The target was a DUF1214 domain-containing protein from Flavobacterium psychroterrae.

Target sequence: MDPKSEYVISGKKLDAKYWSITAYDENGFLIKNPINKYSYNLEDVKYEADSISYKINLSGVEKKENWLPINDVKKATLIIRLYLPSEKVRDNLTVETLPTIQKVK

Starting nanobody, numbered sequentially rather than by an antibody scheme: QVQLQESGGGLVQPGGSLRLSCAASGRIFDTDYMSWFRQAPGKEREFVAVASYDNILLFYADSVQGRFTVSRDDAKNTVYLQMNSLKPEDTAVYYCAIFSRSPGGPNRRYWGQGTQVTVSA

Structure prediction before any mutation:
């Protein structure tokens, strides 16, 4: 992921005890940034009006909502972690349950 | 039409490592996900790992998190699964798959033939 580009990650709440989305640099380290924001989880992401859908803005430029900074890195990678997913989620994880990624710049 | 060819399966002792590869022929779009599934004897096929284009998003089943690493080389249209700290319960046929995630776009779903991984003392 090119840090000069901007991306939107769109997804829906997964039925799990906990989930997180964390950004890492090309060496597998957290990305230092001015707001000390390294991840989003089920508790701190701002959901859309349906209380299920979310959009996370990956950008080197500040955004008003759900900003996950990727500035000053050669490449960024996102890792989704699930803890105690429901049997349905665990057994039926498909492309349909994964967030989408759209390059916007 | 996309064809998928897995390789790298085999017999390994518990605690060992294997690296699976899956080469795709045909056209791959940046909205496509390349993924690994597995099916053990007598069980339903289950998700293992997925990588989006340029490795921007990686996702793992809880059972393999921390032990398996998925990555893709988009220049070669190839996805890899590095499997470390293998356990007998990892024994399965591993399948490569390509899925489209985009709503409203073409629904693309392709499966490979599978490669056997056996973890046995």
């Amino acid at each position: 992921m090119d840090p000069k580009s901007e991306y939107v990650i769109s997804g829906k709440k997964l039925d799990a005890k906990y989930w997180s989305i964390t950004a890492y640099d090309e060496n597998g380290f957290l990305i230092k940034n001015p707001i000390n924001k390294y991840s989003y989880n089920l508790e701190d992401v701002k959901y859309e009006a349906d209380s299920i859908s979310y959009k996370i803005n990956l950008s080197g430029v500040e955004k008003k909502e759900n900003w996950l900074p990727i500035n000053d890195v050669k490449k960024a990678t996102l890792i989704i972690r699930l803890y105690l997913p429901s049997e349905k989620v665990r057994d039926n994880l498909t492309v349909e349950t994964l967030p989408t990624i759209q390059k916007v710049k | 039409q996309v064809q998928l060819q897995e390789s790298g399966g085999g017999l390994v002792q518990p605690g060992g490592s294997l690296r699976l590869s899956c080469a795709a022929s045909g056209r791959i779009f940046d909205t496509d996900y390349m993924s690994w599934f597995r099916q053990a004897p007598g069980k339903e096929r289950e998700f293992v790992a997925v990588a989006s284009y340029d490795n921007i998003l990686l996702f793992y089943a809880d059972s393999v998190q921390g032990r398996f690493t998925v990555s893709r080389d988009d220049a070669k249209n190839t996805v890899y699964l590095q499997m470390n700290s293998l356990k007998p319960e990892d024994t399965a046929v591993y399948y490569c798959a390509i899925f489209s995630r985009s709503p409203g776009g073409p629904n693309r779903r392709y499966w490979g033939q599978g490669t056997q991984v056996t973890v046995s003392a």

All structures and binding effects here were model predictions, and experiments might show otherwise.

## Variant 1: L58F/F99L

In the starting binder, Leu58 of CDR2 lay against the target's Thr77 and formed backbone hydrogen bonds with Leu78 and Ile80. Phe99 of CDR3 only grazed the target's Val95. The L58F/F99L variant was expected to be a stronger binder, and both substitutions were kept.

Phe58 preserved the backbone pairing, Leu99 reached the target's Leu93, and the binder's Arg109 gained a hydrogen bond to Asn92. Polar contacts with the target's Lys75 and Thr77 were lost. A better hydrophobic fit may have outweighed them, although neither substitution could be credited alone.

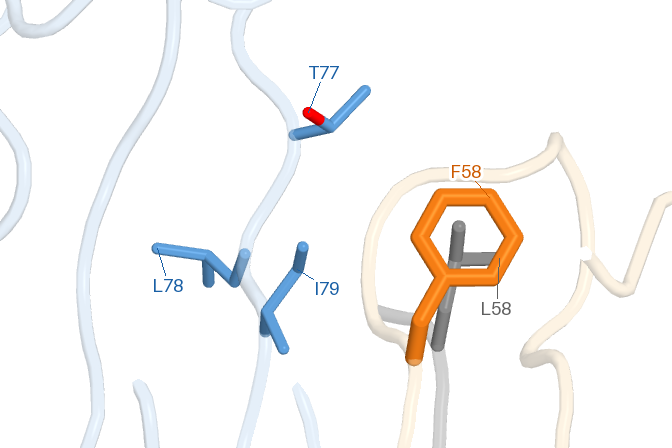
L58F beside target Thr77, Leu78 and Ile79, with the old side chain in gray, the new one in orange and target residues in blue. Dashes in these pictures mark polar contacts in a single prediction; a bond that most other predictions lack is treated as absent in the text.

## Variant 2: I56V/F58H

The binder's Ile56 touched the target's Ile101 and paired with the backbone of Leu78, while Phe58 rested on Thr77. Together, I56V/F58H was predicted to be about neutral and was not adopted.

Val56 contacted the target's Met1 and Ile101, His58 stayed on Thr77, and the binder's Asp54 regained its salt bridge to Lys75. The backbone hydrogen bonds survived, which probably explained the tolerance.

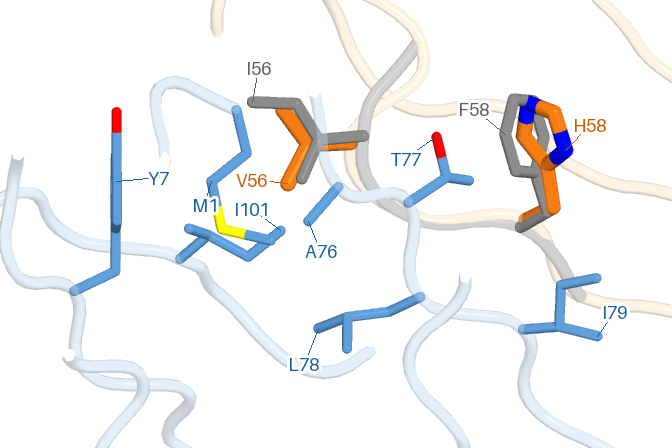
I56V/F58H with target Met1, Thr77, Leu78 and Ile101.

## Variant 3: F59P

Phe59 of the binder's CDR2 sat against the target's Ile80, Leu98 and Pro99. F59P was predicted to diminish binding severely and was discarded.

No reliable bound structure emerged. Proline restricts the backbone and lacks an amide hydrogen, so it may have distorted the adjoining strand pairing while also removing a large hydrophobic side chain.

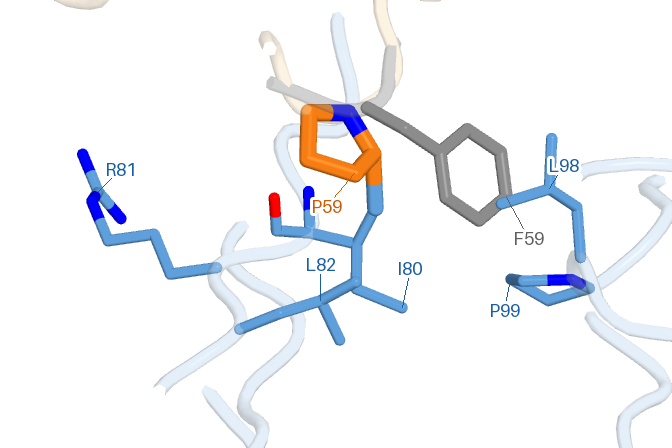
F59P near target Ile80, Leu82, Leu98 and Pro99.

## Variant 4: S100R/R109E

In the binder's CDR3, Ser100 made only glancing contact with the target's Val95, whereas Arg109 hydrogen-bonded to Asn92 and the backbone of Asp91. S100R/R109E came out ahead in the prediction and became the best design so far.

Neither new side chain did much directly: Arg100 brushed Val95, and Glu109 brushed Thr94. However, the binder's Arg101 gained a hydrogen bond to the backbone of the target's Leu98, and its Glu44 no longer lay near the target's like-charged Glu87 and Asp91. The benefit may therefore have come from a small repositioning.

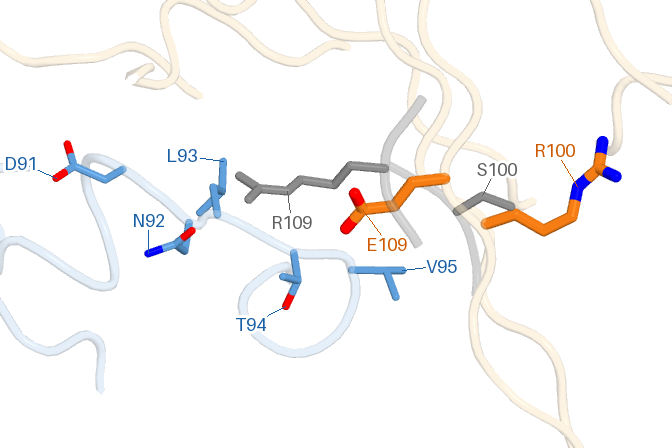
S100R/R109E near target Asp91, Asn92, Thr94 and Val95.

## Variant 5: Y33F/F59W

Tyr33 of the binder's CDR1 contacted the target's Leu98 and hydrogen-bonded to the backbone of Pro99. Phe59 now lay among the target's Leu14, Ile80, Leu82, Leu93 and Leu98. The Y33F/F59W variant was expected to be a weaker binder and was set aside.

Phe33 touched Val95 and Leu98 but had no hydroxyl for the hydrogen bond. Trp59 kept the old contacts and added Thr97. The missing bond, crowding by the larger ring, or both could have been responsible.

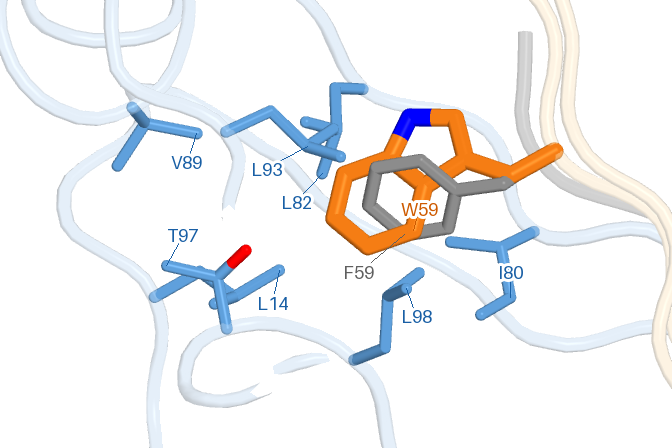
F59W among target Leu14, Ile80, Leu82, Leu93, Thr97 and Leu98.

## Variant 6: V50L/F58V

The binder's Val50, in CDR2, touched the target's Leu98, and Phe58 covered Thr77 and Ile79. V50L/F58V fell far behind in the prediction and was dropped.

Both new residues kept the same partners, and the backbone pairing held, so the contacts did not explain the loss. Leucine may have been too long for position 50, or valine too small to cover the target's strand.

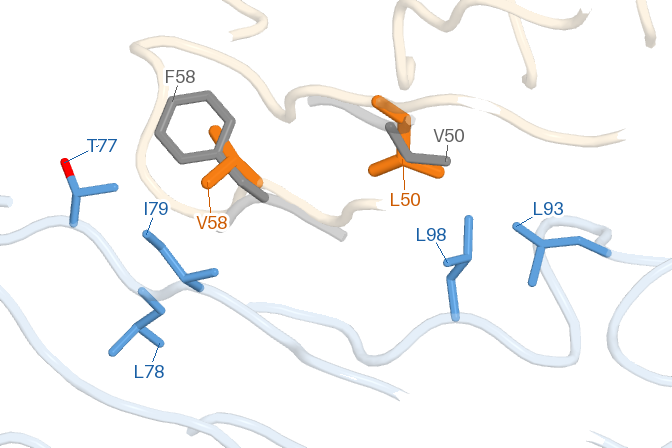
V50L/F58V with target Thr77, Leu78, Ile79 and Leu98.

## Variant 7: Y33W/S52N

The binder's Tyr33 engaged the target's Leu98 and Pro99, while Ser52 in CDR2 scarcely reached Ile101. Y33W/S52N was predicted to be strongly deleterious and was not kept.

The model could not place this variant with confidence. Both substitutions added bulk near the same stretch of the target, and tryptophan removed the tyrosine hydroxyl, so either might have disrupted the fit.

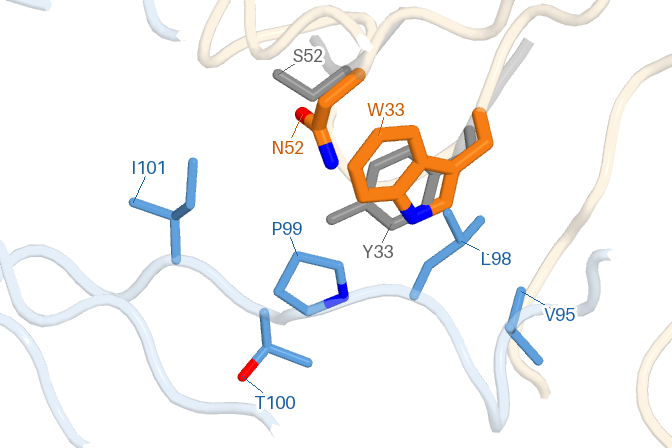
Y33W/S52N near target Leu98, Pro99 and Ile101.

## Variant 8: D54G/P103S

Asp54 of the binder's CDR2 had a backbone hydrogen bond to the target's Lys75, and Pro103 in CDR3 had no lasting target contact. D54G/P103S was predicted to diminish binding, so both original residues stayed.

Gly54 was left only loosely touching Lys75, and Ser103 found no steady partner. The lost hydrogen bond may have mattered, as may the added flexibility of both loops.

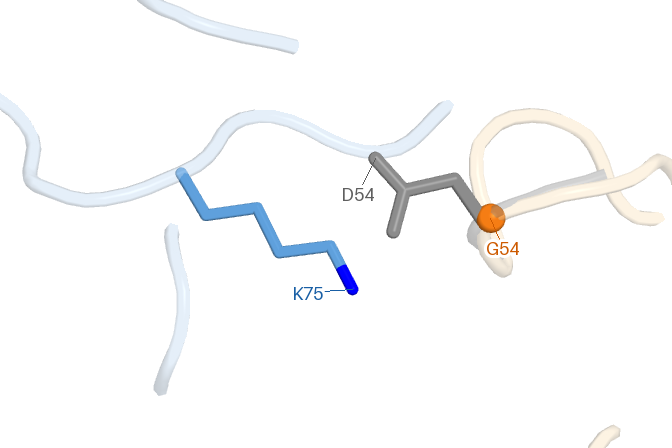
D54G beside target Lys75.

## Variant 9: F59L

The binder's Phe59 still contacted the target's Leu14, Ile80, Leu82, Leu93 and Leu98. F59L alone was predicted to boost binding greatly, giving a new best design so far.

Leu59 retained only Ile80, Leu82 and Leu93, while the binder's Leu99 settled against the target's Val95. A smaller, branched side chain probably fitted this aliphatic patch better than a flat ring, letting nearby residues seat more closely. Touching more of the target had not meant fitting it better.

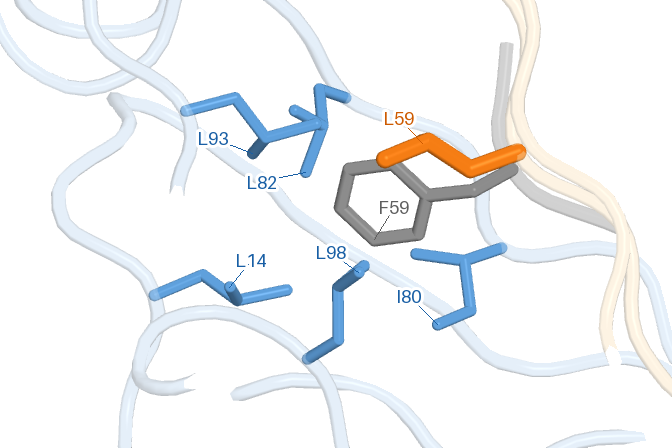
F59L among target Leu14, Ile80, Leu82, Leu93 and Leu98.

## Variant 10: Y33W/L99Y

The binder's Tyr33 held its contacts with the target's Leu98 and Pro99, and Leu99 rested on Val95. With Y33W/L99Y, the design was expected to be a much weaker binder, and it was rejected.

Trp33 touched Val95 and Leu98 without bonding to Pro99, and Tyr99 hardly met Val95. In the binder's framework, Phe37 lost the target's Leu93, and Phe47 lost both its packing and its backbone pairing with Arg90. The larger rings may have tilted the framework away from the target.

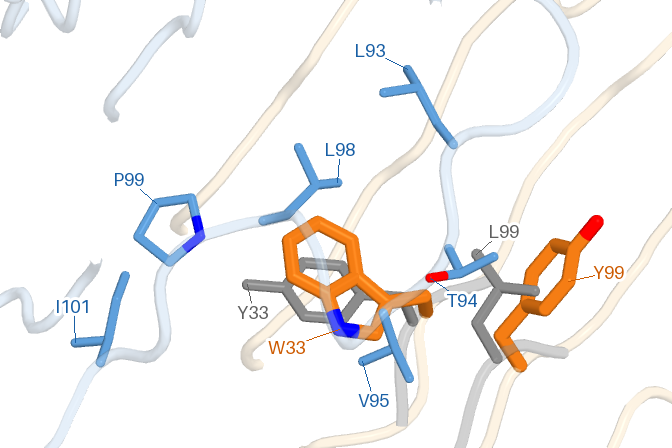
Y33W/L99Y near target Leu93, Val95, Leu98 and Pro99.

## Variant 11: L59Y

The binder's Leu59 nestled against the target's Ile80, Leu82 and Leu93. L59Y came out far behind in the prediction, and leucine remained.

Tyr59 reached the same residues, but the framework contacts of Phe37 and Phe47 with the target's Leu93 and Arg90 disappeared again. This single substitution supported the idea that an aromatic ring was too bulky here, and a hydroxyl would also suit the nonpolar patch poorly.

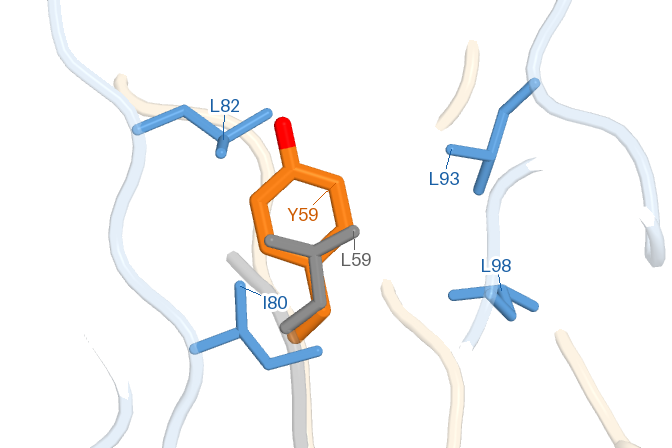
L59Y with target Ile80, Leu82, Leu93 and Leu98.

## Variant 12: Y33V/E109Q

The binder's Tyr33 lay on the target's Leu98 and bonded to Pro99, whereas Glu109 only skimmed Leu93 and Thr94. The Y33V/E109Q pair was predicted to be deleterious and was not retained.

Gln109 was just as peripheral. Val33 kept Leu98 but lost the hydrogen bond, and CDR2 rearranged: the binder's Tyr53 gained contacts while Val50, Asp54 and Ile56 lost some. Removing the tyrosine seemed the likelier cause, although it was never replaced on its own.

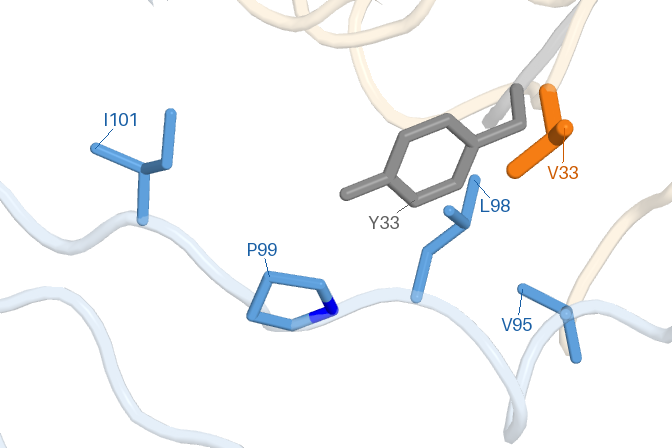
Y33V near target Val95, Leu98 and Pro99.

## Variant 13: I56W/L57F

In the binder's CDR2, Ile56 touched the target's Met1 and Ile101, and Leu57 touched Leu78, Ile80 and Ile101. I56W/L57F was predicted to diminish binding sharply and was discarded.

Trp56 kept the backbone pairing and spread over the target's Ile9, Leu78, Thr100 and Ile101. Phe57 stayed on Ile80 but exchanged its other partners for Leu98 and Pro99. Adjacent aromatic rings probably overfilled a space suited to aliphatic side chains.

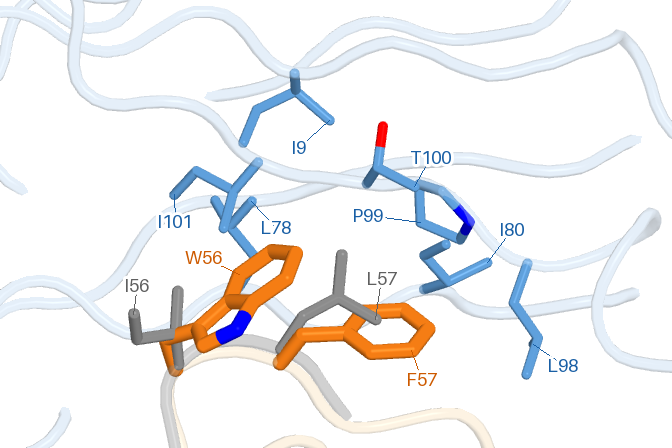
I56W/L57F among target Ile9, Leu78, Ile80, Leu98, Pro99 and Ile101.

## Variant 14: V50T/R101N

The binder's Val50 contacted the target's Leu98. Arg101 of CDR3 lay along the target's Val95 and Thr100 and hydrogen-bonded to the backbones of Val95 and Leu98. V50T/R101N was expected to give a far weaker binder and went no further.

Thr50 still met Leu98, but Asn101 retained only a contact with Val95. The binder's Phe37, Phe47 and Leu99 also lost packing. Asparagine was probably too short to reach the backbone carbonyls, and threonine may have added a penalty by placing a hydroxyl against leucine.

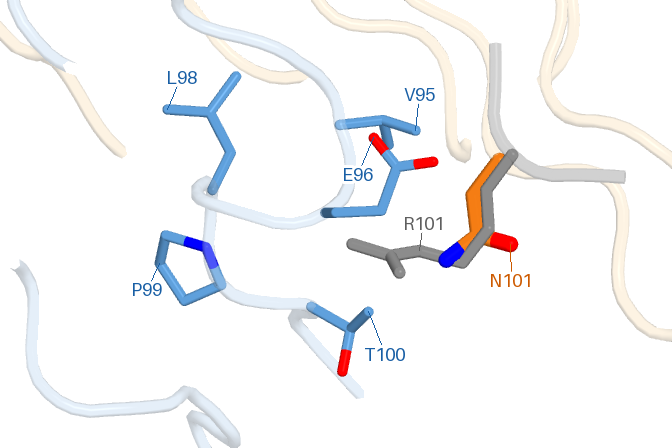
R101N near target Val95, Leu98 and Thr100.

## Variant 15: L57D/L99I

The binder's Leu57 sat among the target's Leu78, Ile80 and Ile101, with Leu99 against Val95. In the prediction, L57D/L99I trailed the best design so far by a wide margin and was dropped.

No dependable complex was obtained. Burying a carboxylate among hydrophobic residues is costly, making Asp57 the more plausible cause, though Ile99 could have contributed.

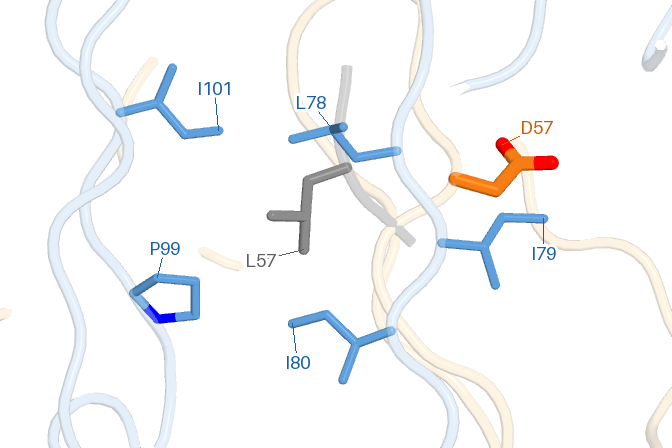
L57D near target Leu78, Ile80 and Ile101, with the variant superimposed on the earlier design's pose.

## Variant 16: S52T/L99F

The binder's Ser52 lightly touched the target's Ile101, and Leu99 contacted Val95. S52T/L99F was predicted to be highly deleterious, so neither substitution was kept.

Thr52 had no stable contact, and Phe99 moved onto the target's Thr94. The framework again lost its hold on the target's Arg90 and Leu93. The resemblance to the Tyr99 variant suggested that rings fitted poorly at position 99, although both had come with another substitution.

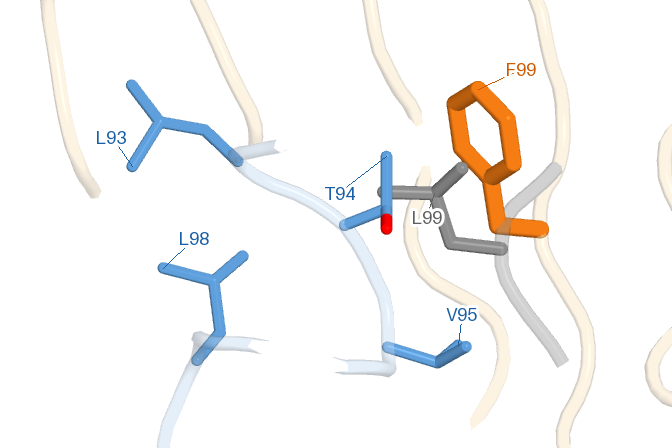
L99F near target Leu93, Thr94 and Val95.

## Variant 17: V50W

The binder's Val50 had the target's Leu98 as its only partner. V50W came out well behind in the prediction, by a large margin, and valine was retained.

Trp50 still touched Leu98, and new contacts appeared elsewhere, but the binder's Phe37 and Phe47 lost theirs with the target's Leu93 and Arg90. The indole probably acted as a wedge where only a compact side chain fitted.

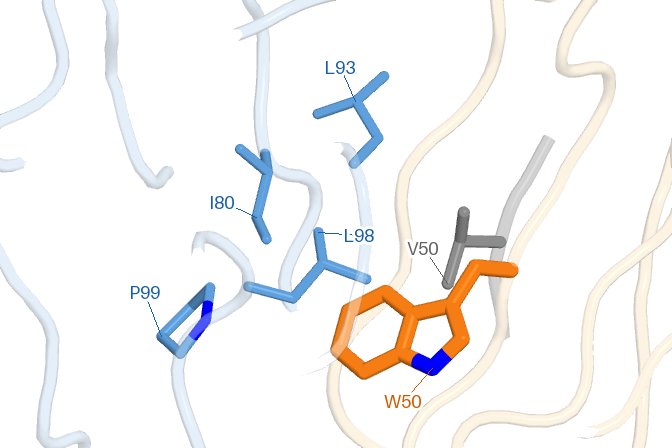
V50W near target Ile80, Leu93, Leu98 and Pro99.

## The resulting design

The best design overall was variant 9, carrying L58F/F59L/F99L/S100R/R109E. It had a confidently modelled interface and was expected to be a much stronger binder than the starting nanobody.

Final sequence: QVQLQESGGGLVQPGGSLRLSCAASGRIFDTDYMSWFRQAPGKEREFVAVASYDNILFLYADSVQGRFTVSRDDAKNTVYLQMNSLKPEDTAVYYCAILRRSPGGPNREYWGQGTQVTVSA

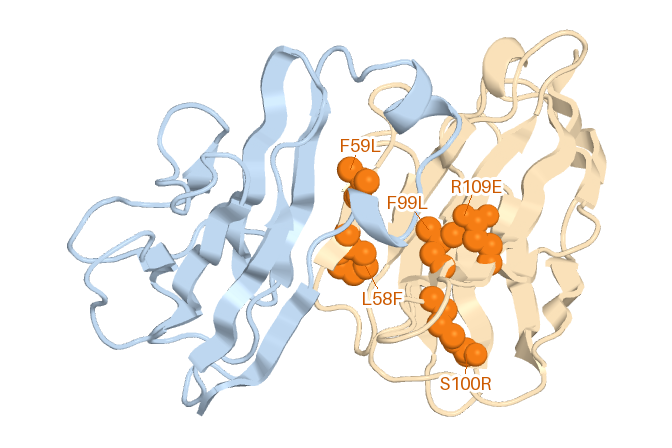
The whole final complex, with the target in pale blue, the binder in pale orange and the side chains that differ from the start as orange spheres.

The predictions favored a binder whose CDR2 paired, through the backbones of positions 56 and 58, with the target's strand at Leu78 and Ile80. Phe58 covered the target's Thr77 and Ile79, while aliphatic side chains at binder positions 50, 56, 57 and 59 met the hydrophobic surface of Ile80, Leu82, Leu93, Leu98 and Ile101. Leucine at 59 was the clearest single preference.

Around this core, the favored design used Tyr33 and Arg101 to hydrogen-bond to the target's backbone between Val95 and Pro99, with Leu99 against Val95 and Asp54 beside Lys75. These preferences were less certain, since they came from paired substitutions. The framework's Phe37 and Phe47 completed the interface at the target's Leu93 and Arg90.

The predictions disfavored proline or aromatic rings at binder position 59 and tryptophan at 50, and probably also charge at 57 and added bulk at 56, 57 or 99. Close-fitting side chains that preserved the backbone bonds and framework contacts generally fared better than larger ones that touched more of the target.